# Side-chain swaps in a minibinder for a NUDIX hydrolase

The target, a NUDIX hydrolase sequence from Hyphomicrobiales: MTYSHPELEGSRQHDRVQKPADAATLILVRRDGGSPRVLMGQRHRSHAFMPNKYVFPGGRLDAADCRAAFARDLEEATLSKLSQRMRGRASIRKARGLALAAVRETFEEAGLLIGRRTPEELPDLSQLIFFMRAITPPGRTRRFDSRFFVAPAEVVGNLDQPIRNGSEELAEIRWVSLDEAFALDLPLITIDVLKRLKTHLDAGNLPSPGCPVSFQYQQGRTWRDEVL

The starting design, an 81-residue minibinder: PDDFFNGEMDQEFKAYLSQFSDQELLDSMQEFREDLEEGEEDDIDSFNSLEYALYYFIYKGLGDNPEFQELFAFYQEIKSQ

The two are predicted to dock like this:
Amino acid sequence: MTYSHPELEGSRQHDRVQKPADAATLILVRRDGGSPRVLMGQRHRSHAFMPNKYVFPGGRLDAADCRAAFARDLEEATLSKLSQRMRGRASIRKARGLALAAVRETFEEAGLLIGRRTPEELPDLSQLIFFMRAITPPGRTRRFDSRFFVAPAEVVGNLDQPIRNGSEELAEIRWVSLDEAFALDLPLITIDVLKRLKTHLDAGNLPSPGCPVSFQYQQGRTWRDEVL
Amino acid sequence: PDDFFNGEMDQEFKAYLSQFSDQELLDSMQEFREDLEEGEEDDIDSFNSLEYALYYFIYKGLGDNPEFQELFAFYQEIKSQ
């Protein structure tokens, strides 16, 4: 077969130092049992990035996410915090796009419908809370500017259905208690997210739209942790 | 980033950047400069990325390169703001 394929053309090598890709992750929290649980999946062993690690549903922002429709918007405080300190030009469309990316990835990976009962309905973003942001340090092959959203599992319109398994991205997607989650093979940032989330859950609460958002990034030789 | 240019360089960082030619590094730095010039003061990653690439270029002994000198002058101007 003779065709122009990215792997067979000049796209096989990077000729530029990598910039972080915008990414979004959704942490669904279920509190209808003895202890809170979060939805996590294991990255496939063959995956080039963090194989075998347990992560939340999520992925890269697509341009289409910034144009996608929704039924209800994010809280104003959440939009404001998402728009702070964006790389490049600040954009409300990008802020909404990040939330919509998290929703899209959750459906693609786990089959869960956020704020809707059918795939044809528009998602409800109003209960997604921006919880944390982290930028992979420079000098890495794969870099992300990750936004972590938290939402109560009650917003899932099809929560009573079995979790869809066998996505291309994640295997063994399931609800895990926080105690169980801490025993899993987790990325360092995921451990920090869970620790901060646990503080809220131990107090009997989910994060609110106005909660401080931890923003972590490398500056020179110093790891910064600032508040949005 | 006090003392950034005087400290030891991260080995993972060296390994990553050694994959690029001198011109690829300069072109990358020009991209970071362009991002910063487009006026977003809070583009902290473009600033940090430029800073790391400049340091690596100095580490290679290429500080006399005219394009580097222009990029370094830009970096110093932005840093002082």

The binder began with its first two helices against the target loop from Asp15 to Pro20, and its first helix also met target Gly139 to Thr141. Its third helix reached target Ile135, Arg143 and Tyr217 to Gly220, while an acidic binder loop lay beside target Arg85 and Arg87. Every structure and change in binding described here was computed, and none was measured.

## The third helix and the loop before the second

The first step was D45F. Binder Asp45 had rested against target Pro20 and Ile135 and formed a salt bridge with Arg143. The modelled result was a large loss in affinity. The variant could not be placed reliably on the target, probably because a bulky, uncharged ring could neither fit the space nor pair with the arginine.

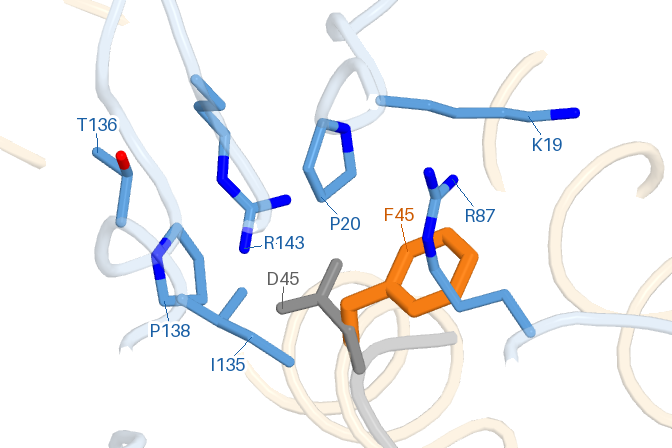
D45F near target Pro20, Ile135 and Arg143, with the old side chain gray, the new one orange and target residues blue. Each close-up shows one of several predicted models, with close polar atoms joined by dashes; some don't hold up in repeat predictions, and the text doesn't count them.

Next, F20L changed a binder loop residue that had lain across target Asp15, Arg16 and Val17. Predicted affinity went sharply down. No dependable binding arrangement emerged. Leucine is also hydrophobic, so the broad, flat face of phenylalanine may have been what mattered.

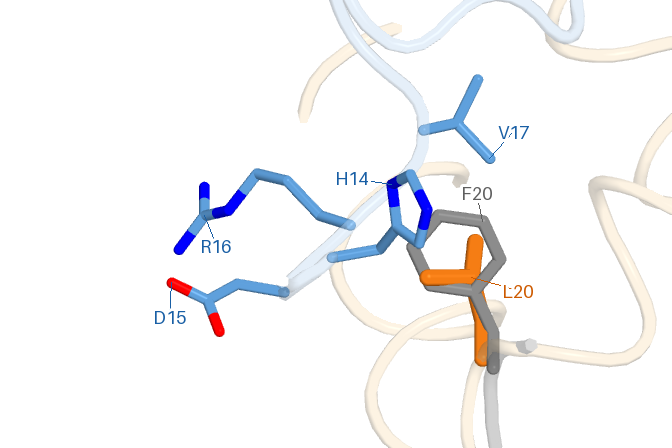
F20L beside target Asp15, Arg16 and Val17.

In the third helix, Y52E replaced a tyrosine that had touched target Gly220 and hydrogen-bonded to its backbone. The binder's computed hold loosened greatly. Its position again became uncertain. Glutamate is shorter and cannot ordinarily donate a hydrogen bond, so it was likely a poor substitute for the ring and its hydroxyl.

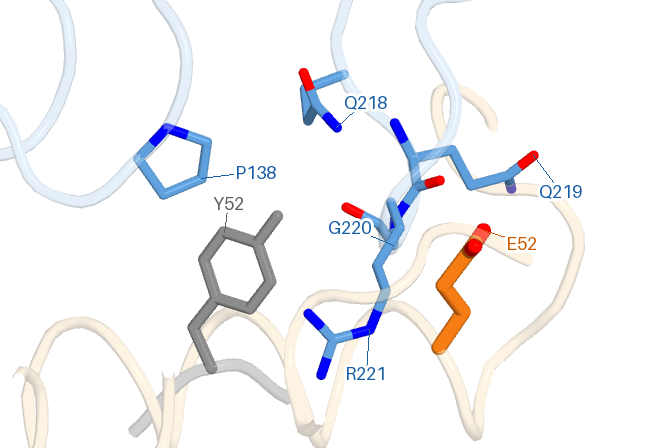
Y52E near target Gln218 to Arg221, with the variant laid onto the earlier design's pose.

## The second helix and the loop after it

E24I changed a second-helix glutamate that had leaned on target Asp15. This binder was predicted to engage less tightly than the running best, still the starting design. Ile24 kept that contact, but binder Phe20 lost its own with Asp15, and binder Asp27 lost its salt bridge to target Arg16. The branched side chain may have crowded its neighbors out of position.

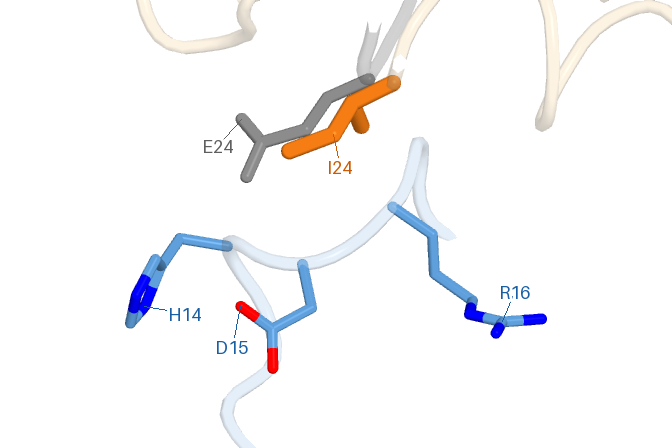
E24I beside target His14, Asp15 and Arg16.

Further along the helix, F32R replaced a ring that had sat against target Val17 and Lys19. The swap weakened predicted binding. Arg32 gave up Val17 and put a positive charge near Lys19. Binder Asp27 and Glu31 also lost salt bridges to target Arg16 and Lys19, respectively. Loss of hydrophobic cover and charge repulsion probably both contributed.

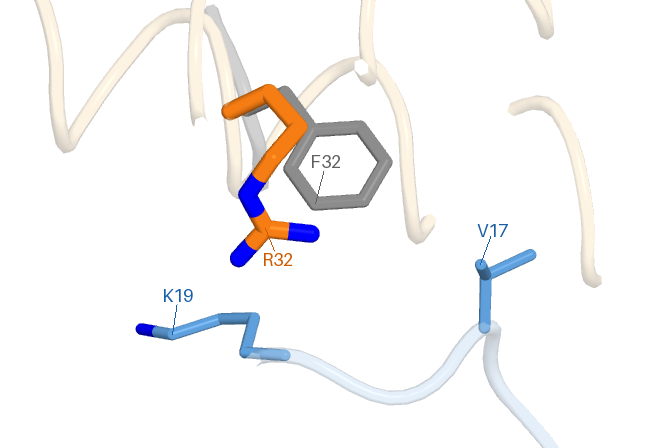
F32R next to target Val17 and Lys19.

E40K reversed the charge of a binder loop residue that had only grazed target Gly88 and Ala90. The prediction suggested no real difference. Lys40 settled against Gly88, and binder Asp10 paired with target Arg221, while binder Phe4 left target Gly220. Position 40 seemed to contribute little in this arrangement, and the swap was not kept.

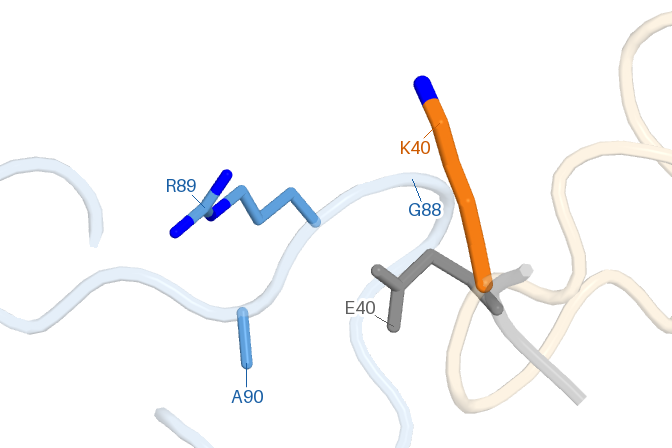
E40K near target Gly88, Arg89 and Ala90.

E24L returned to the binder glutamate beside target Asp15. Computed affinity went down. Leu24 still touched Asp15, so the contacts offered no clear explanation. As with isoleucine, a bulky hydrophobic group may have suited this charged surface poorly.

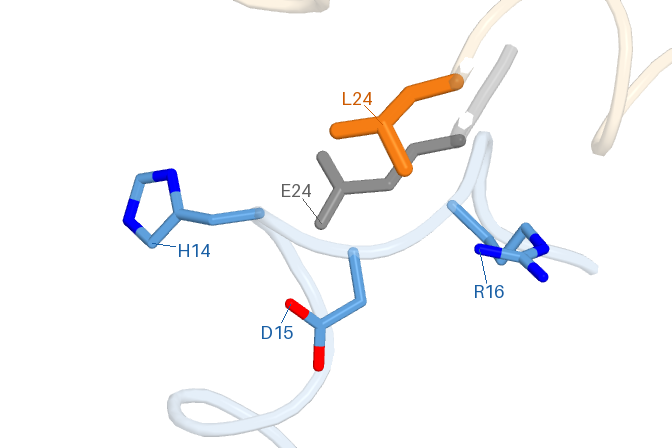
E24L beside target His14, Asp15 and Arg16.

G39A added a methyl group to a binder loop glycine that had made no lasting contact with the target. The modelled hold tightened, and this variant became the running best. Ala39 only brushed target Gly88, but binder Asp35 now met Gly88 and binder Glu38 met target Arg89, although binder Tyr52 no longer rested on target Gly220. Alanine restricts the backbone more than glycine does, which may have steadied the end of the helix against the target.

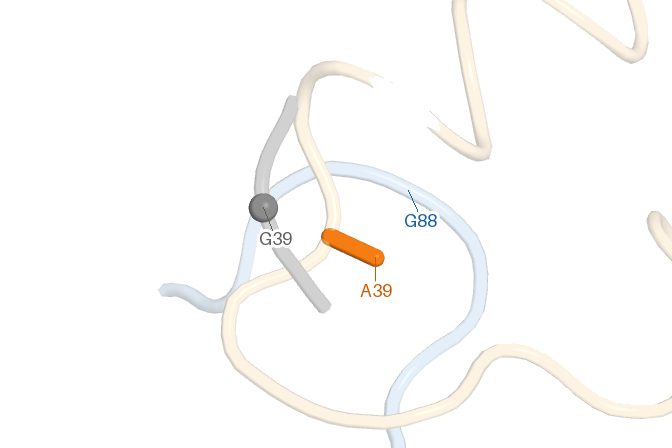
G39A near target Gly88, with the old binder laid onto the new pose.

On that background, E24G removed the side chain that had leaned on target Asp15. This binder was expected to engage more tightly than the running best, and it took over, carrying both swaps. Gly24 made only faint contact with target Asp15 and Arg16. Binder Ser21, however, gained backbone and side-chain hydrogen bonds to Asp15, while binder Glu31 lost its close packing on Arg16. Since isoleucine and leucine had also removed the negative charge, the likelier benefit was room for Asp15 to approach Ser21.

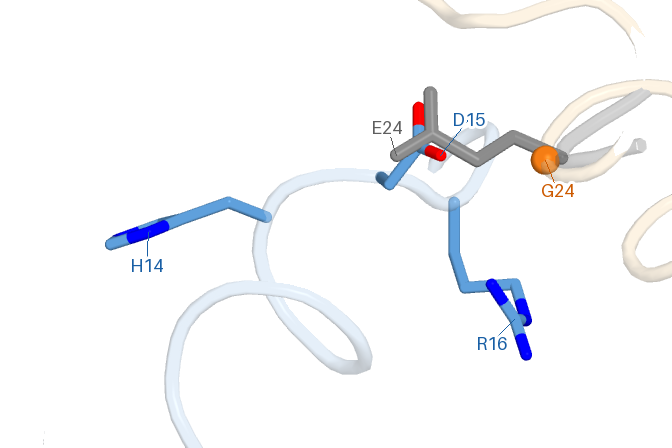
E24G beside target His14, Asp15 and Arg16.

E38Q neutralized a second-helix glutamate that had lain against target Arg89 and formed a salt bridge with it. The swap left predicted binding about as it was and was not kept. Gln38 preserved the contact without the salt bridge, and binder Asp10 paired with target Arg221. The charge at position 38 appeared dispensable.

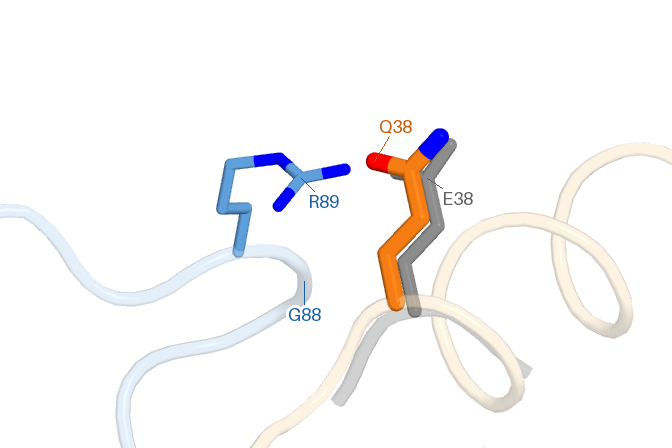
E38Q beside target Gly88 and Arg89.

E31H replaced another glutamate in that helix, this one salt-bridged to target Arg16. The calculation pointed to a large loss in affinity. His31 touched Arg16 without pairing with its charge, and binder Asp27 lost both its packing and its salt bridge there. The acidic residues at 27 and 31 probably worked together to hold the arginine.

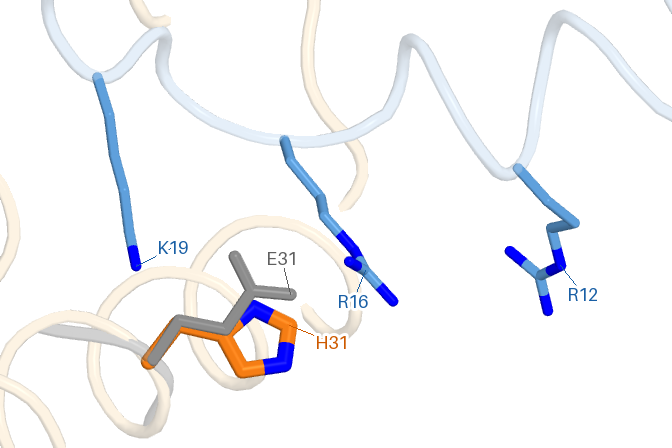
E31H near target Arg12, Arg16 and Lys19.

## The acidic loop and the N-terminus

E40K was then tried on the running best, where binder Glu40 now rested on target Ala90. Predicted affinity went down. Lys40 found no stable partner, and binder Glu41 lost its packing and backbone hydrogen bond with target Arg85. New contacts from binder Ala39 to target Gly88 and from binder Ile44 to Arg85 did not make up for this. The once neutral swap may have become costly because the loop now sat differently.

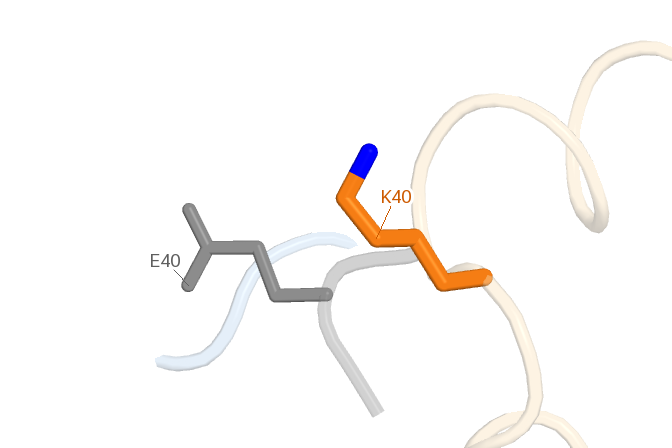
E40K, with the old binder laid onto the new pose and no target residue close enough to draw.

Near the binder's N-terminus, F4M changed a residue that by now had no consistent target contact. The computed hold was essentially unchanged, and the swap was dropped. Met4 skimmed target Arg221, which also paired with binder Asp10. Position 4 was probably too peripheral to matter much.

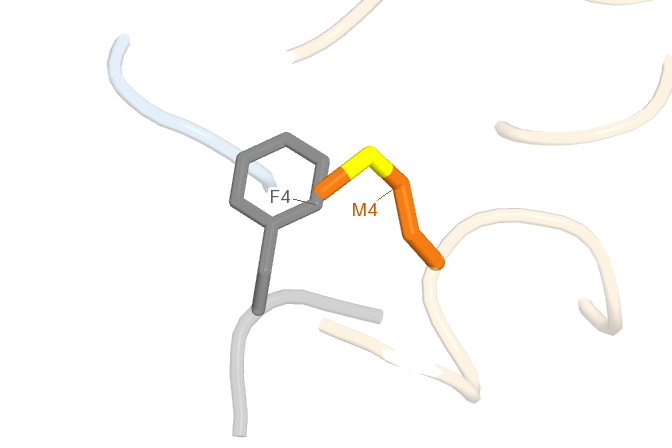
F4M, with the old binder laid onto the new pose and no target residue within drawing range.

E41D shortened the binder loop residue that had lain on target Arg85 and hydrogen-bonded to its backbone. The variant was predicted to engage about as tightly as the running best, which stayed in place. Asp41 kept both interactions, suggesting that either acid could serve. Elsewhere, binder Glu38 lost its salt bridge to target Arg89, and binder Asp10 gained one to target Arg221.

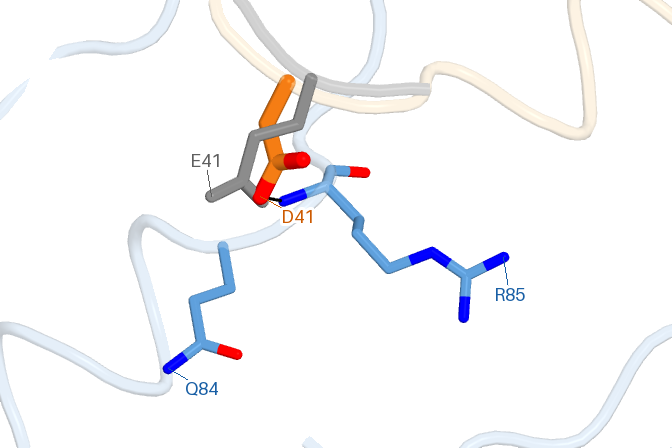
E41D beside target Gln84 and Arg85.

E40L put a hydrophobic side chain where binder Glu40 had met target Ala90. The swap weakened modelled binding. Leu40 made no sustained contact, binder Glu41 again let go of target Arg85, and binder Ala39 replaced Asp35 against target Gly88. Because leucine and lysine had similar effects on this background, losing glutamate probably mattered more than adding positive charge.

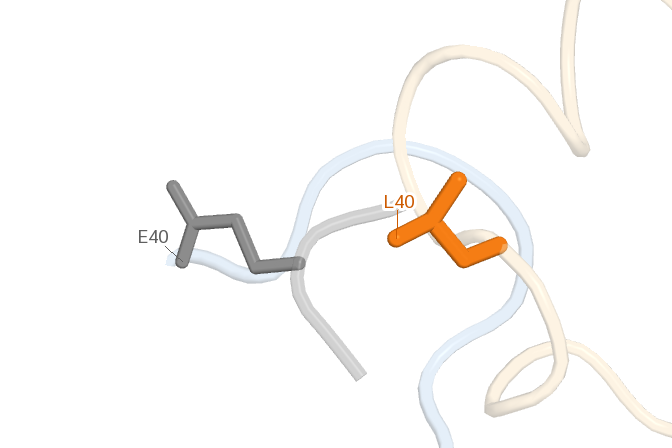
E40L, with the old binder laid onto the new pose and no target residue near enough to show.

## The second helix at target Val17 and Lys19

F32S put a small polar residue in place of the binder ring that had covered target Val17 and Lys19. The prediction indicated a large loss in affinity. Ser32 reached neither reliably. Binder Glu31 regained packing on target Arg16, but binder Glu38 and Asp42 lost salt bridges to target Arg89 and Arg85, respectively. Together with F32R, this suggested that the ring helped seat the whole helix.

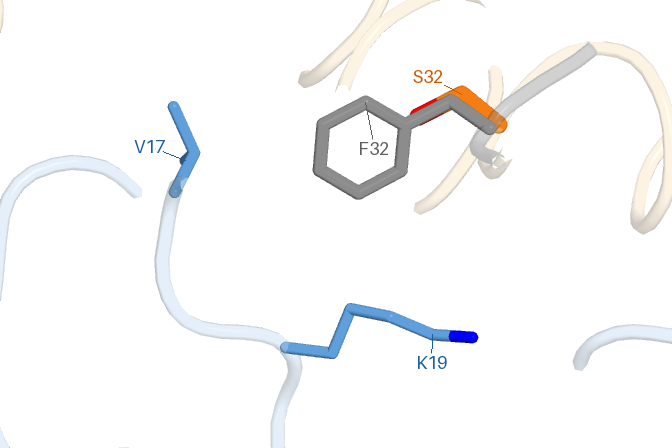
F32S next to target Val17 and Lys19.

## The whole interface

The best design overall carried G39A and E24G. It had a confidently modelled interface and was predicted to bind far better than the start.

Its sequence: PDDFFNGEMDQEFKAYLSQFSDQGLLDSMQEFREDLEEAEEDDIDSFNSLEYALYYFIYKGLGDNPEFQELFAFYQEIKSQ

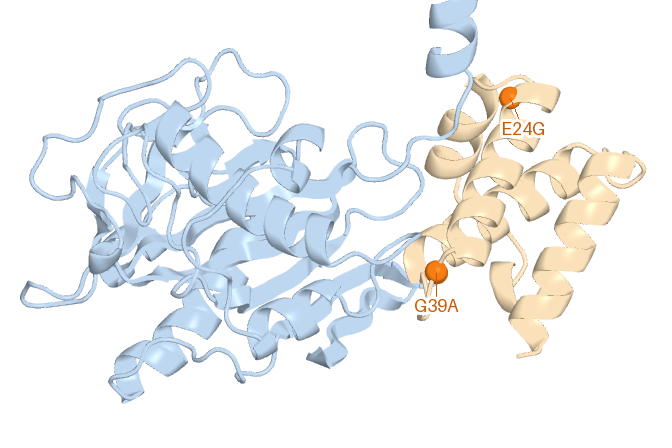
The final complex, with the target pale blue, the binder pale orange and the side chains that differ from the start as orange spheres.

The predictions favored acidic binder residues facing this target's positive charges: Asp45 at target Arg143, and Glu31, alongside Asp27, at target Arg16. They also favored aromatic side chains, with binder Phe20 and Phe32 on the target loop around Val17 and binder Tyr52 hydrogen-bonding to target Gly220. Every swap tried at 20, 31, 32, 45 or 52 lowered predicted affinity, including the conservative F20L.

The modelled gains came from small residues that hardly touched the target: glycine at binder position 24 and alanine at 39, each accompanied by new contacts from its neighbors. With those in place, the predictions favored keeping Glu40, while tolerating aspartate at 41, glutamine at 38 and methionine at 4. They argued against bulky hydrophobic residues at 24, a positive or small polar residue at 32, and giving up the acids that pair with target Arg16 and Arg143.